Client: The target is a DUF3859 domain-containing protein from Paracoccaceae: MSPILRLALAFCLAAPAALADPAAPALSPGIRLVDYGIYCETESVGTTPAPETSLGYIDTLPGVPQMIYRQQTIPARLGTSFGVVIEADRPIPGVRIETWKPGAARAETWYDDIFADTPQMRGFAFDYPEEIILGTWRMEAWEGDTMLYSVEFEVQPAEKLPGISSDCNLMS

The starting minibinder is: MIKAKIKWYFSKDGKEIPGIKISFERIDEKELEKLLKNFIEIAKLLAKKGYTLKELELEIEFEEE

The predicted pose of the binder on its target:
């Protein structure tokens, strides 16, 4: 037995499964993923109480942003914003919106309505260093026990994504 | 061009449930009509479940640019 074979076995046992590509988005019938990825955060026009989130509130944006990079891999950099633009065939009241951070025992949760044939944004912004957590993030929406969508994002060290600029001064 | 901001709360059995807050800029009248129709349908669905509209805040600005 060569030393190479023993190293290969140890390497297989230590394979970094956490660095795999994000899963493809899962969508229920009548739910569309209009866009997704990295966007430039705009100034908030208000807040909504969300006691089951880390800030206790969520920001209301002035509209649906245009994604500057349509991808599920996210650089771990302050000022990075990412998320999904969702559209449904029907109005759905009281949807549970969940954000699963890497390693969390429970989702950050708030409630929202989904409007028929109306693009709506759900996102997260790295505004503080403690919000930047490497690994798999999952953005989900539920109508009771029925999943409406589930979208994964992989937050990676920024040096692994050298083509991604966070220069948002050009957005208007 | 229209800016619209809609915020509401629904309640059931005396307890308030946080409502949706919608804010749109630079939309036309047809888009505003669609938003209002959606709100009415949401309210009807919630009424069937015993919810009552508690508060409605509606701000609409018409802009010429």
């Amino acid at each position: 037995m060569s030393p190479i074979l023993r190293l290969a076995l140890a390497f297989c046992l230590a394979a970094p499964a956490a660095l795999a590509d994000p899963a493809a988005p899962a969508l229920s019938p009548g739910i569309r993923l209009v866009d997704y990825g990295i966007y430039c955060e705009t100034e908030s026009v208000g807040t909504t109480p969300a006691p089951e989130t880390s800030l206790g509130y969520i920001d209301t944006l002035p509209g649906v942003p245009q994604m500057i990079y349509r991808q599920q891999t996210i650089p771990a950099r302050l000022g990075t914003s990412f998320g999904v633009v969702i559209e449904a065939d029907r109005p759905i009241p009281g949807v549970r919106i969940e954000t699963w951070k890497p390693g969390a025992a429970r989702a950050e949760t708030w409630y929202d309505d989904i409007f028929a044939d109306t693009p709506q944004m759900r996102g997260f912004a790295f505004d503080y260093p403690e919000e930047i957590i490497l690994g798999t993030w999952r953005m989900e929406a539920w109508e009771g026990d029925t999943m409406l969508y589930s979208v994964e994002f992989e937050v990676q060290p920024a040096e692994k994504l050298p083509g991604i600029s966070s220069d948002c001064n050009l957005m208007s | 061009m229209i800016k619209a901001k809609i915020k509401w709360y629904f309640s059931k059995d005396g307890k308030e449930i946080p409502g949706i807050k919608i804010s749109f800029e630079r939309i036309d009248e047809k888009e505003l009509e669609k938003l209002l129709k959606n709100f009415i349908e949401i309210a009807k669905l919630l009424a069937k479940k015993g919810y009552t509209l508690k508060e409605l805040e509606l701000e609409i600005e018409f802009e010429e640019e």

Consultant: All structures and binding effects here are model predictions, with nothing measured.

Client: The first round is S23→T/L45→H. What happens?

Consultant: On the binder's second strand, S23 grazes target V45, T60 and L61, while L45 on its helix rests against target P91 and P93. Predicted affinity falls sharply, and no reliable pose emerges. Histidine may suit the nonpolar proline rings poorly, but either substitution could be responsible.

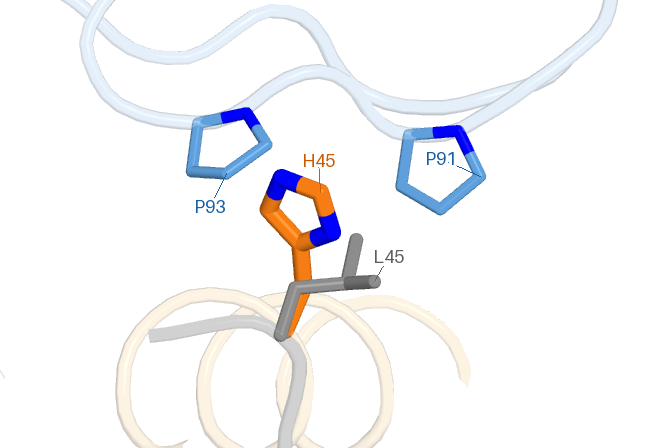
L45→H overlaid on the earlier pose, with the old side chain gray, the new one orange and target P91 and P93 blue. The close-ups each come from a single predicted structure, whose polar contacts are dashed; a bond that most other predictions lack is treated as absent in the text.

Client: What about K5→M/E25→P/E41→K?

Consultant: K5, on the first strand, brushes target V45. Strand residue E25 meets target P62, and helix residue E41 meets target P91. The modelled interaction gets much weaker, leaving the binder's placement uncertain. Proline lacks a backbone NH and may disrupt the second strand.

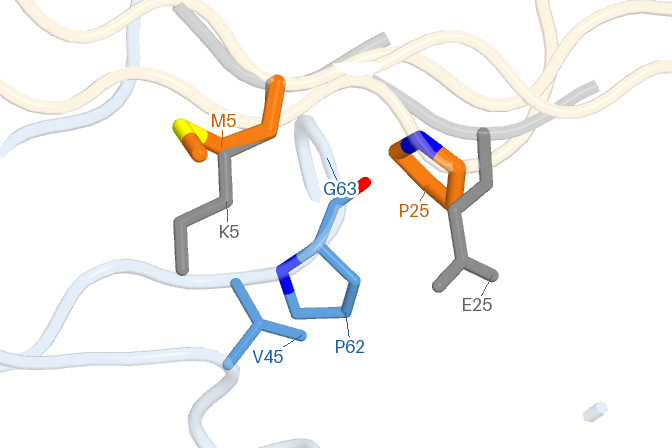
E25→P/K5→M overlaid on the earlier pose, near target V45, P62 and G63.

Client: And S23→D/L35→F?

Consultant: S23 lies at the fringe of target V45, T60 and L61, and helix residue L35 packs against target F115. Computed binding goes far down, with no dependable pose. The added charge or a ring crowding target F115 could be the cause.

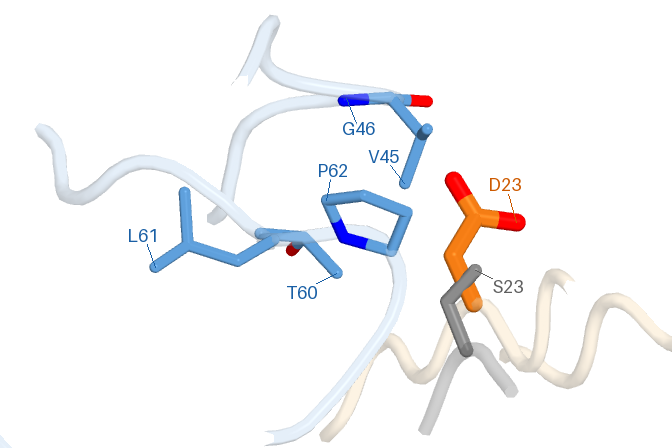
S23→D overlaid on the earlier pose, near target V45, T60 and L61.

Client: How does E25→D/L35→V/L45→Q fare?

Consultant: E25 touches target P62, L35 target F115, and L45 target P91 and P93. Predicted affinity decreases, and the pose is unresolved. Shorter side chains at 25 and 35 and a polar one at 45 may erode the packing.

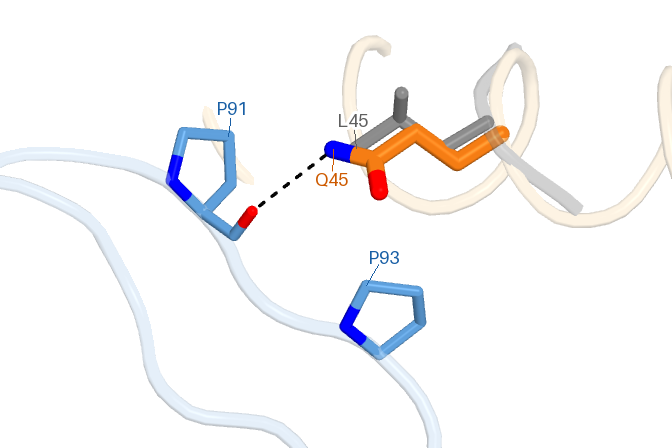
L45→Q beside target P91 and P93.

Client: What does K21→V/N38→D do?

Consultant: Both original residues hydrogen-bond to the target's backbone, strand residue K21 at T47 and helix residue N38 at A116. N38 also lies against target F115 and A116. Predicted affinity falls steeply, and the model cannot place the binder with confidence. Aspartate cannot donate a hydrogen bond as asparagine does, which may matter here.

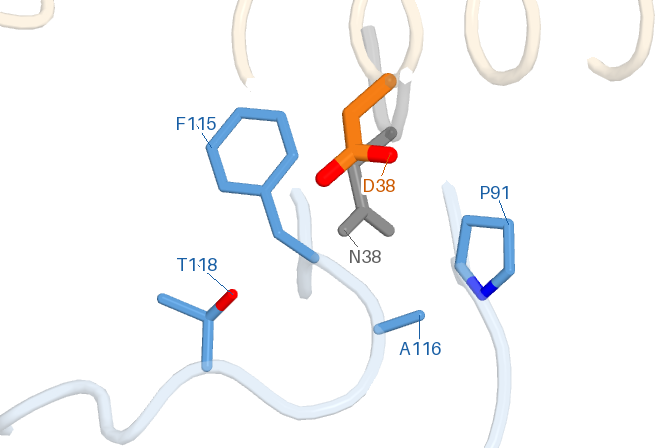
N38→D beside target F115, A116 and T118.

Client: Next is I20→N/N38→W/F39→L.

Consultant: Strand residue I20 contacts target D112 and D113, N38 bonds to target A116, and its helix neighbour F39 has no consistent partner. The modelled interaction gets far weaker, with no trustworthy pose. Tryptophan may be too bulky, though the other substitutions also remove nonpolar surface.

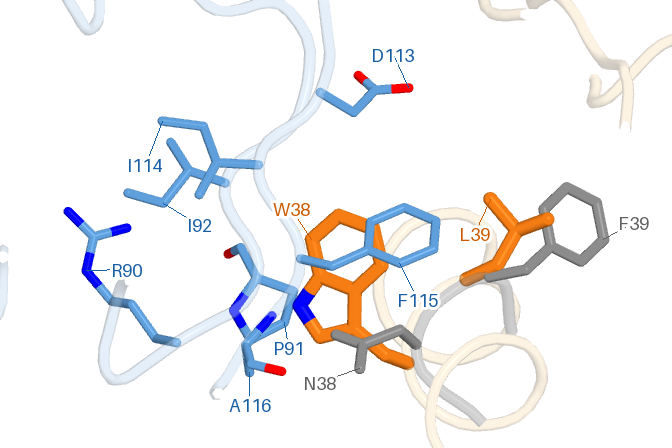
N38→W/F39→L overlaid on the earlier pose, near target P91, F115 and A116.

Client: And F24→Y/N38→E/L46→Y?

Consultant: Strand residue F24 skims target P62 and T118, N38 holds the target's A116 backbone, and helix residue L46 touches target P93. Computed binding goes down. The pose is again uncertain, so a poor fit for the longer, charged glutamate is only a guess.

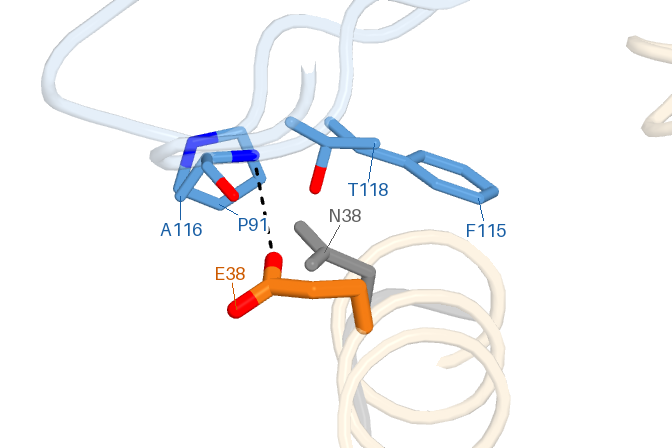
N38→E beside target F115, A116 and T118.

Client: What comes of I22→K/E25→A/I42→P?

Consultant: Strand residues I22 and E25 meet target F115 and P62 respectively. On the helix, I42 nestles among target P91, I92, P93, D113 and F115. Predicted affinity is about unchanged, but the binder sits differently. K22 forms salt bridges with target E41, D59 and D127, A25 touches target E43 and pairs backbones with target S44, and P42 meets target L55 and Y128. This says little about what the original site tolerates, and the substitutions are dropped.

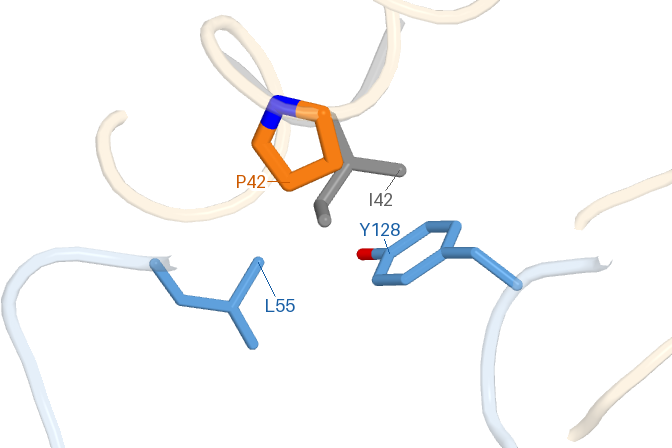
I42→P near target L55 and Y128, with the old binder overlaid on the variant's pose.

Client: What about S23→A alone?

Consultant: S23 only brushes target V45, T60 and L61. Computed binding stays about level. Alanine keeps those faint contacts and also grazes target P62 and G63, so the hydroxyl seems dispensable here. The starting design remains the running best.

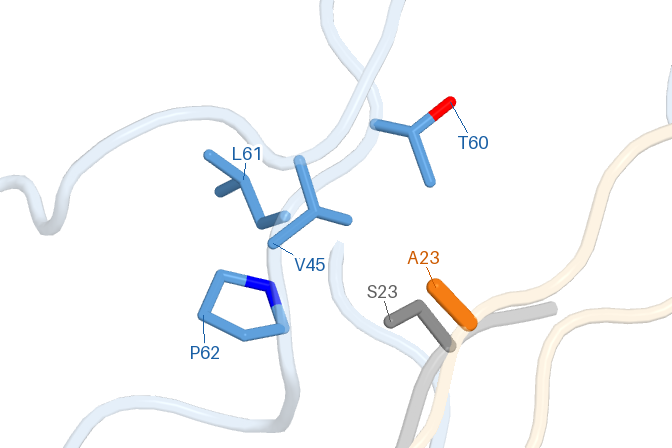
S23→A beside target V45, T60, L61 and P62.

Client: And K21→L/E41→D/I42→F?

Consultant: K21 bonds to the target's T47 backbone, binder E41 touches target P91, and I42 sits between the target's P91 loop and F115. Predicted affinity decreases greatly, without a reliable pose. Phenylalanine may overfill that space, but its effect is not isolated.

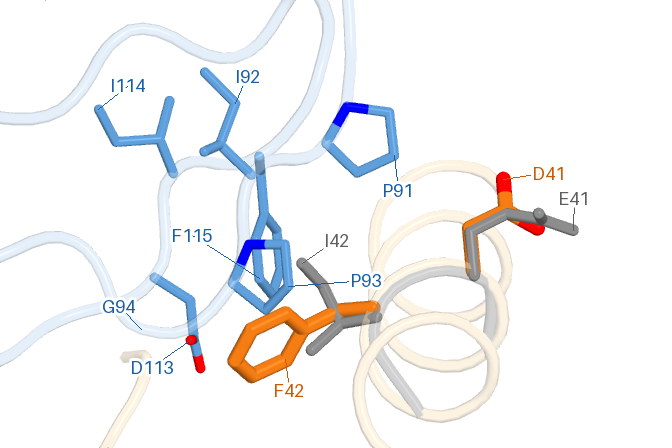
I42→F/E41→D overlaid on the earlier pose, near target P91, P93, D113 and F115.

Client: How does W8→Y/L46→K fare?

Consultant: W8, on the first strand, hydrogen-bonds to target D113 and leans on target F115, while L46 touches target P93. The modelled interaction gets much stronger, making this the running best. Y8 keeps both contacts and also packs against target D113. K46 still meets target P93 and adds a salt bridge to D113. Lysine plausibly offers its carbon chain to the proline and its charge to the aspartate, though tyrosine may share the credit.

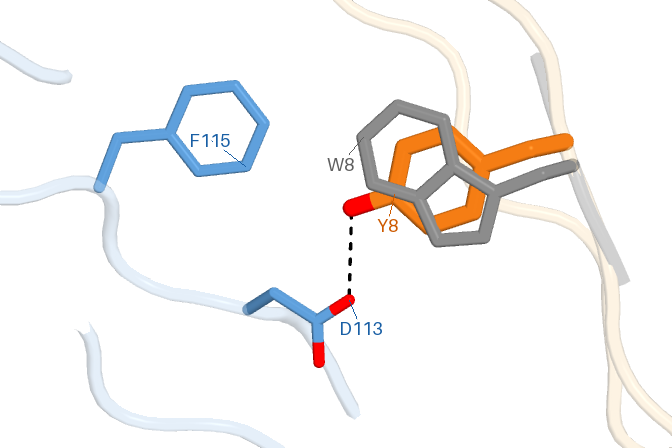
W8→Y beside target D113 and F115.

Client: What does K21→I do on that background?

Consultant: K21 now hydrogen-bonds to the target's V45 backbone and touches target T60. Predicted affinity rises, and the substitution is kept. I21 lies across target G46, T47, T48 and T60. Binder K5 takes over the bond to target V45, and binder F24 gains a backbone-to-backbone hydrogen bond with target P62. Isoleucine favors strands and can cover threonine methyl groups, which probably seats this strand better. Valine and leucine appear earlier only alongside other substitutions, which may account for those losses.

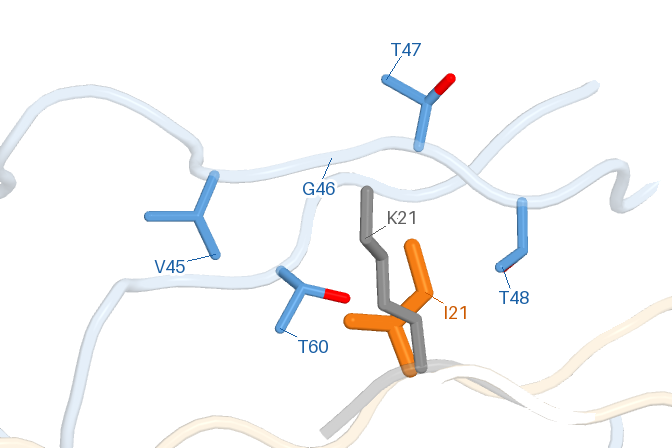
K21→I beside target G46, T47, T48 and T60.

Client: Next is N38→S.

Consultant: N38 packs against target F115 and A116, bonding to the A116 backbone and now also to target T118. Predicted affinity hardly moves, and asparagine stays. Serine retains the F115 contact and the A116 bond, suggesting that a small hydrogen-bonding side chain is enough.

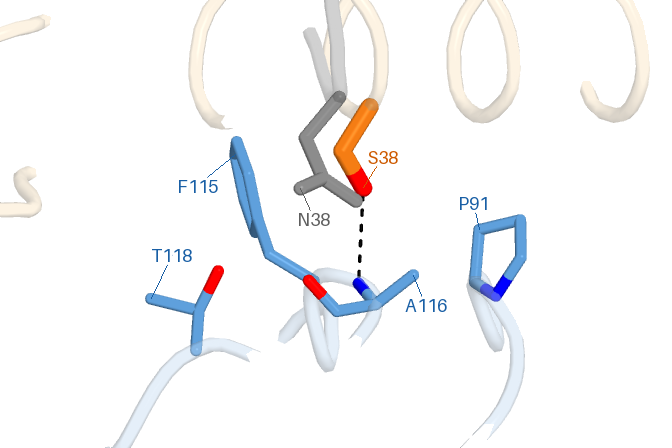
N38→S beside target F115, A116 and T118.

Client: And E25→Q/N38→Y?

Consultant: E25 rests on target P62, and N38 bonds to target A116 and T118. Computed binding goes down sharply. Q25 keeps its contact, whereas Y38 lies against target F115, A116 and D117 with neither hydrogen bond. Binder K34 also loses its bond to the target's D117 backbone, L35 loses target F115, and I42 loses target I92. The ring probably displaces the helix, although glutamine cannot be cleared.

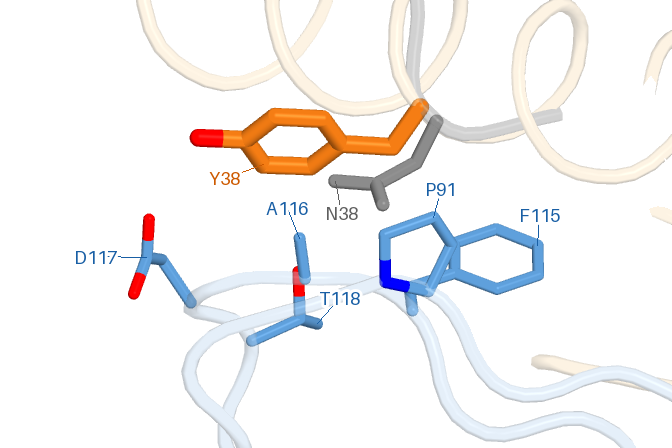
N38→Y beside target F115, A116 and D117.

Client: What about I22→L/F24→V/L35→I?

Consultant: I22 and L35 both contact target F115, while F24 touches target T118 and pairs backbones with target P62. Predicted affinity increases, and all three enter the running best. L22 and I35 keep target F115 and add target Q120 and T118 respectively. V24 retains only the backbone bond. Elsewhere, E25 gains target G63, N38 loses its bond to target T118, and I42 loses target I92 and P93. A better collective fit around F115 may outweigh those losses.

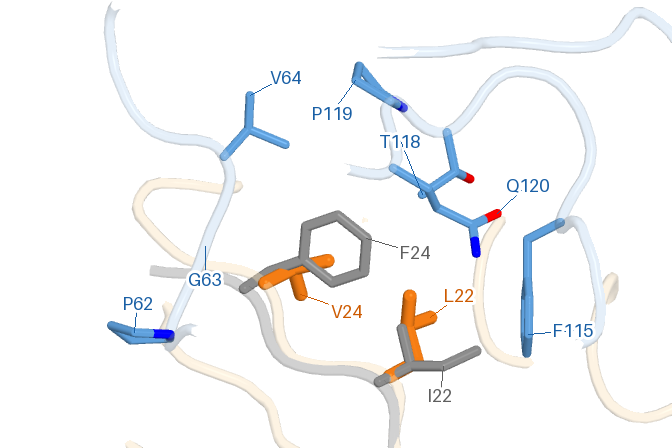
F24→V/I22→L beside target P62, F115, T118 and Q120.

Client: What comes of P18→W/K34→R/N38→I?

Consultant: Loop residue P18 rests on target P49, helix residue K34 now only grazes target D117, and N38 still bonds to target A116. The modelled interaction gets far weaker, with no settled pose. Isoleucine's side chain cannot supply that bond and tryptophan may disturb the loop, but the cause is unresolved.

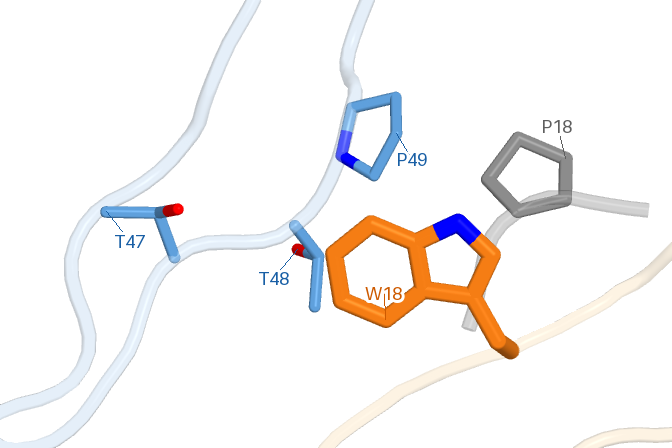
P18→W overlaid on the earlier pose, near target T47, T48 and P49.

Client: How does K7→R/N38→S/L45→M fare?

Consultant: K7, on the first strand, skims target T47, N38 engages target F115 and A116, and L45 touches target P93. Computed binding holds roughly steady, so none is kept. R7 remains peripheral, S38 preserves the bond to target A116, and M45 still meets target P93. Each seems to conserve the chemistry its position needs.

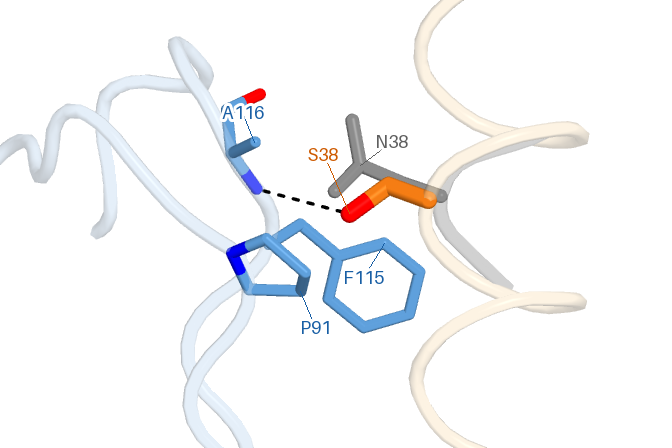
N38→S beside target P91, F115 and A116.

Client: And I42→M?

Consultant: I42 sits against target P91, D113 and F115. Predicted affinity falls a long way. Methionine keeps those partners and adds target P93, and binder L45 gains target P91, but I35 loses target F115 and T118. The longer, more flexible side chain may shift the helix, gaining contacts at one end at the cost of more useful ones at the other.

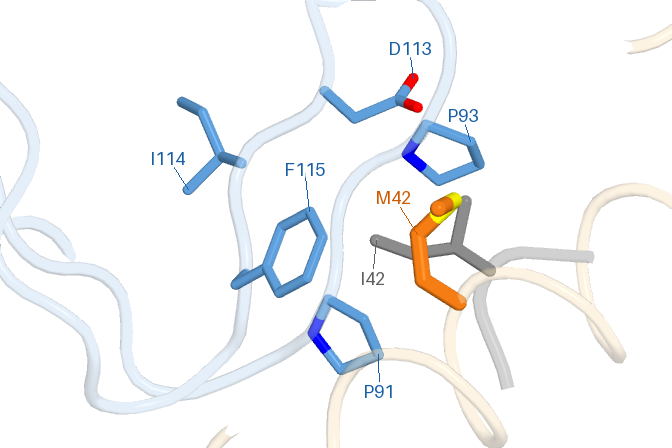
I42→M beside target P91, P93, D113 and F115.

Client: Which design is best overall?

Consultant: The one carrying W8→Y/K21→I/I22→L/F24→V/L35→I/L46→K, with a confidently modelled interface and far higher predicted affinity than the start: MIKAKIKYYFSKDGKEIPGIILSVERIDEKELEKILKNFIEIAKLKAKKGYTLKELELEIEFEEE

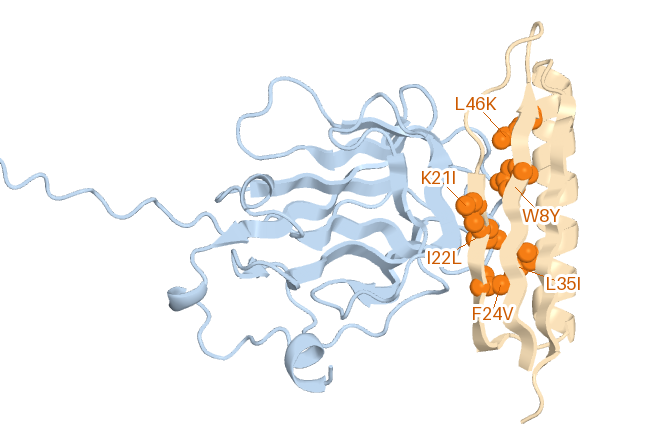
The whole final complex, with the target pale blue, the binder pale orange and side chains that differ from the start as orange spheres.

Client: What does this target want from a binder?

Consultant: The predictions favor a snug nonpolar cradle around target F115, built from binder Y8, L22, I35, F39 and I42. Beside it, they favor a hydrogen-bonding aromatic at binder position 8 and a lysine at 46, both engaging target D113. Along the second strand, they favor isoleucine at 21 against target G46, T48 and T60, with the backbone of binder residue 24 paired to target P62. On the helix, position 38 does best with asparagine or serine bonding to the target's A116 backbone, and position 45 with leucine or methionine against target P93.

The clearest thing to avoid is methionine at binder position 42, where shape seems to count for more than added contact. The predictions also discourage bulky, acidic or purely nonpolar residues at 38, polar ones at 45, phenylalanine at 35 or 42, and proline at 25, though those warnings all rest on rounds with several substitutions.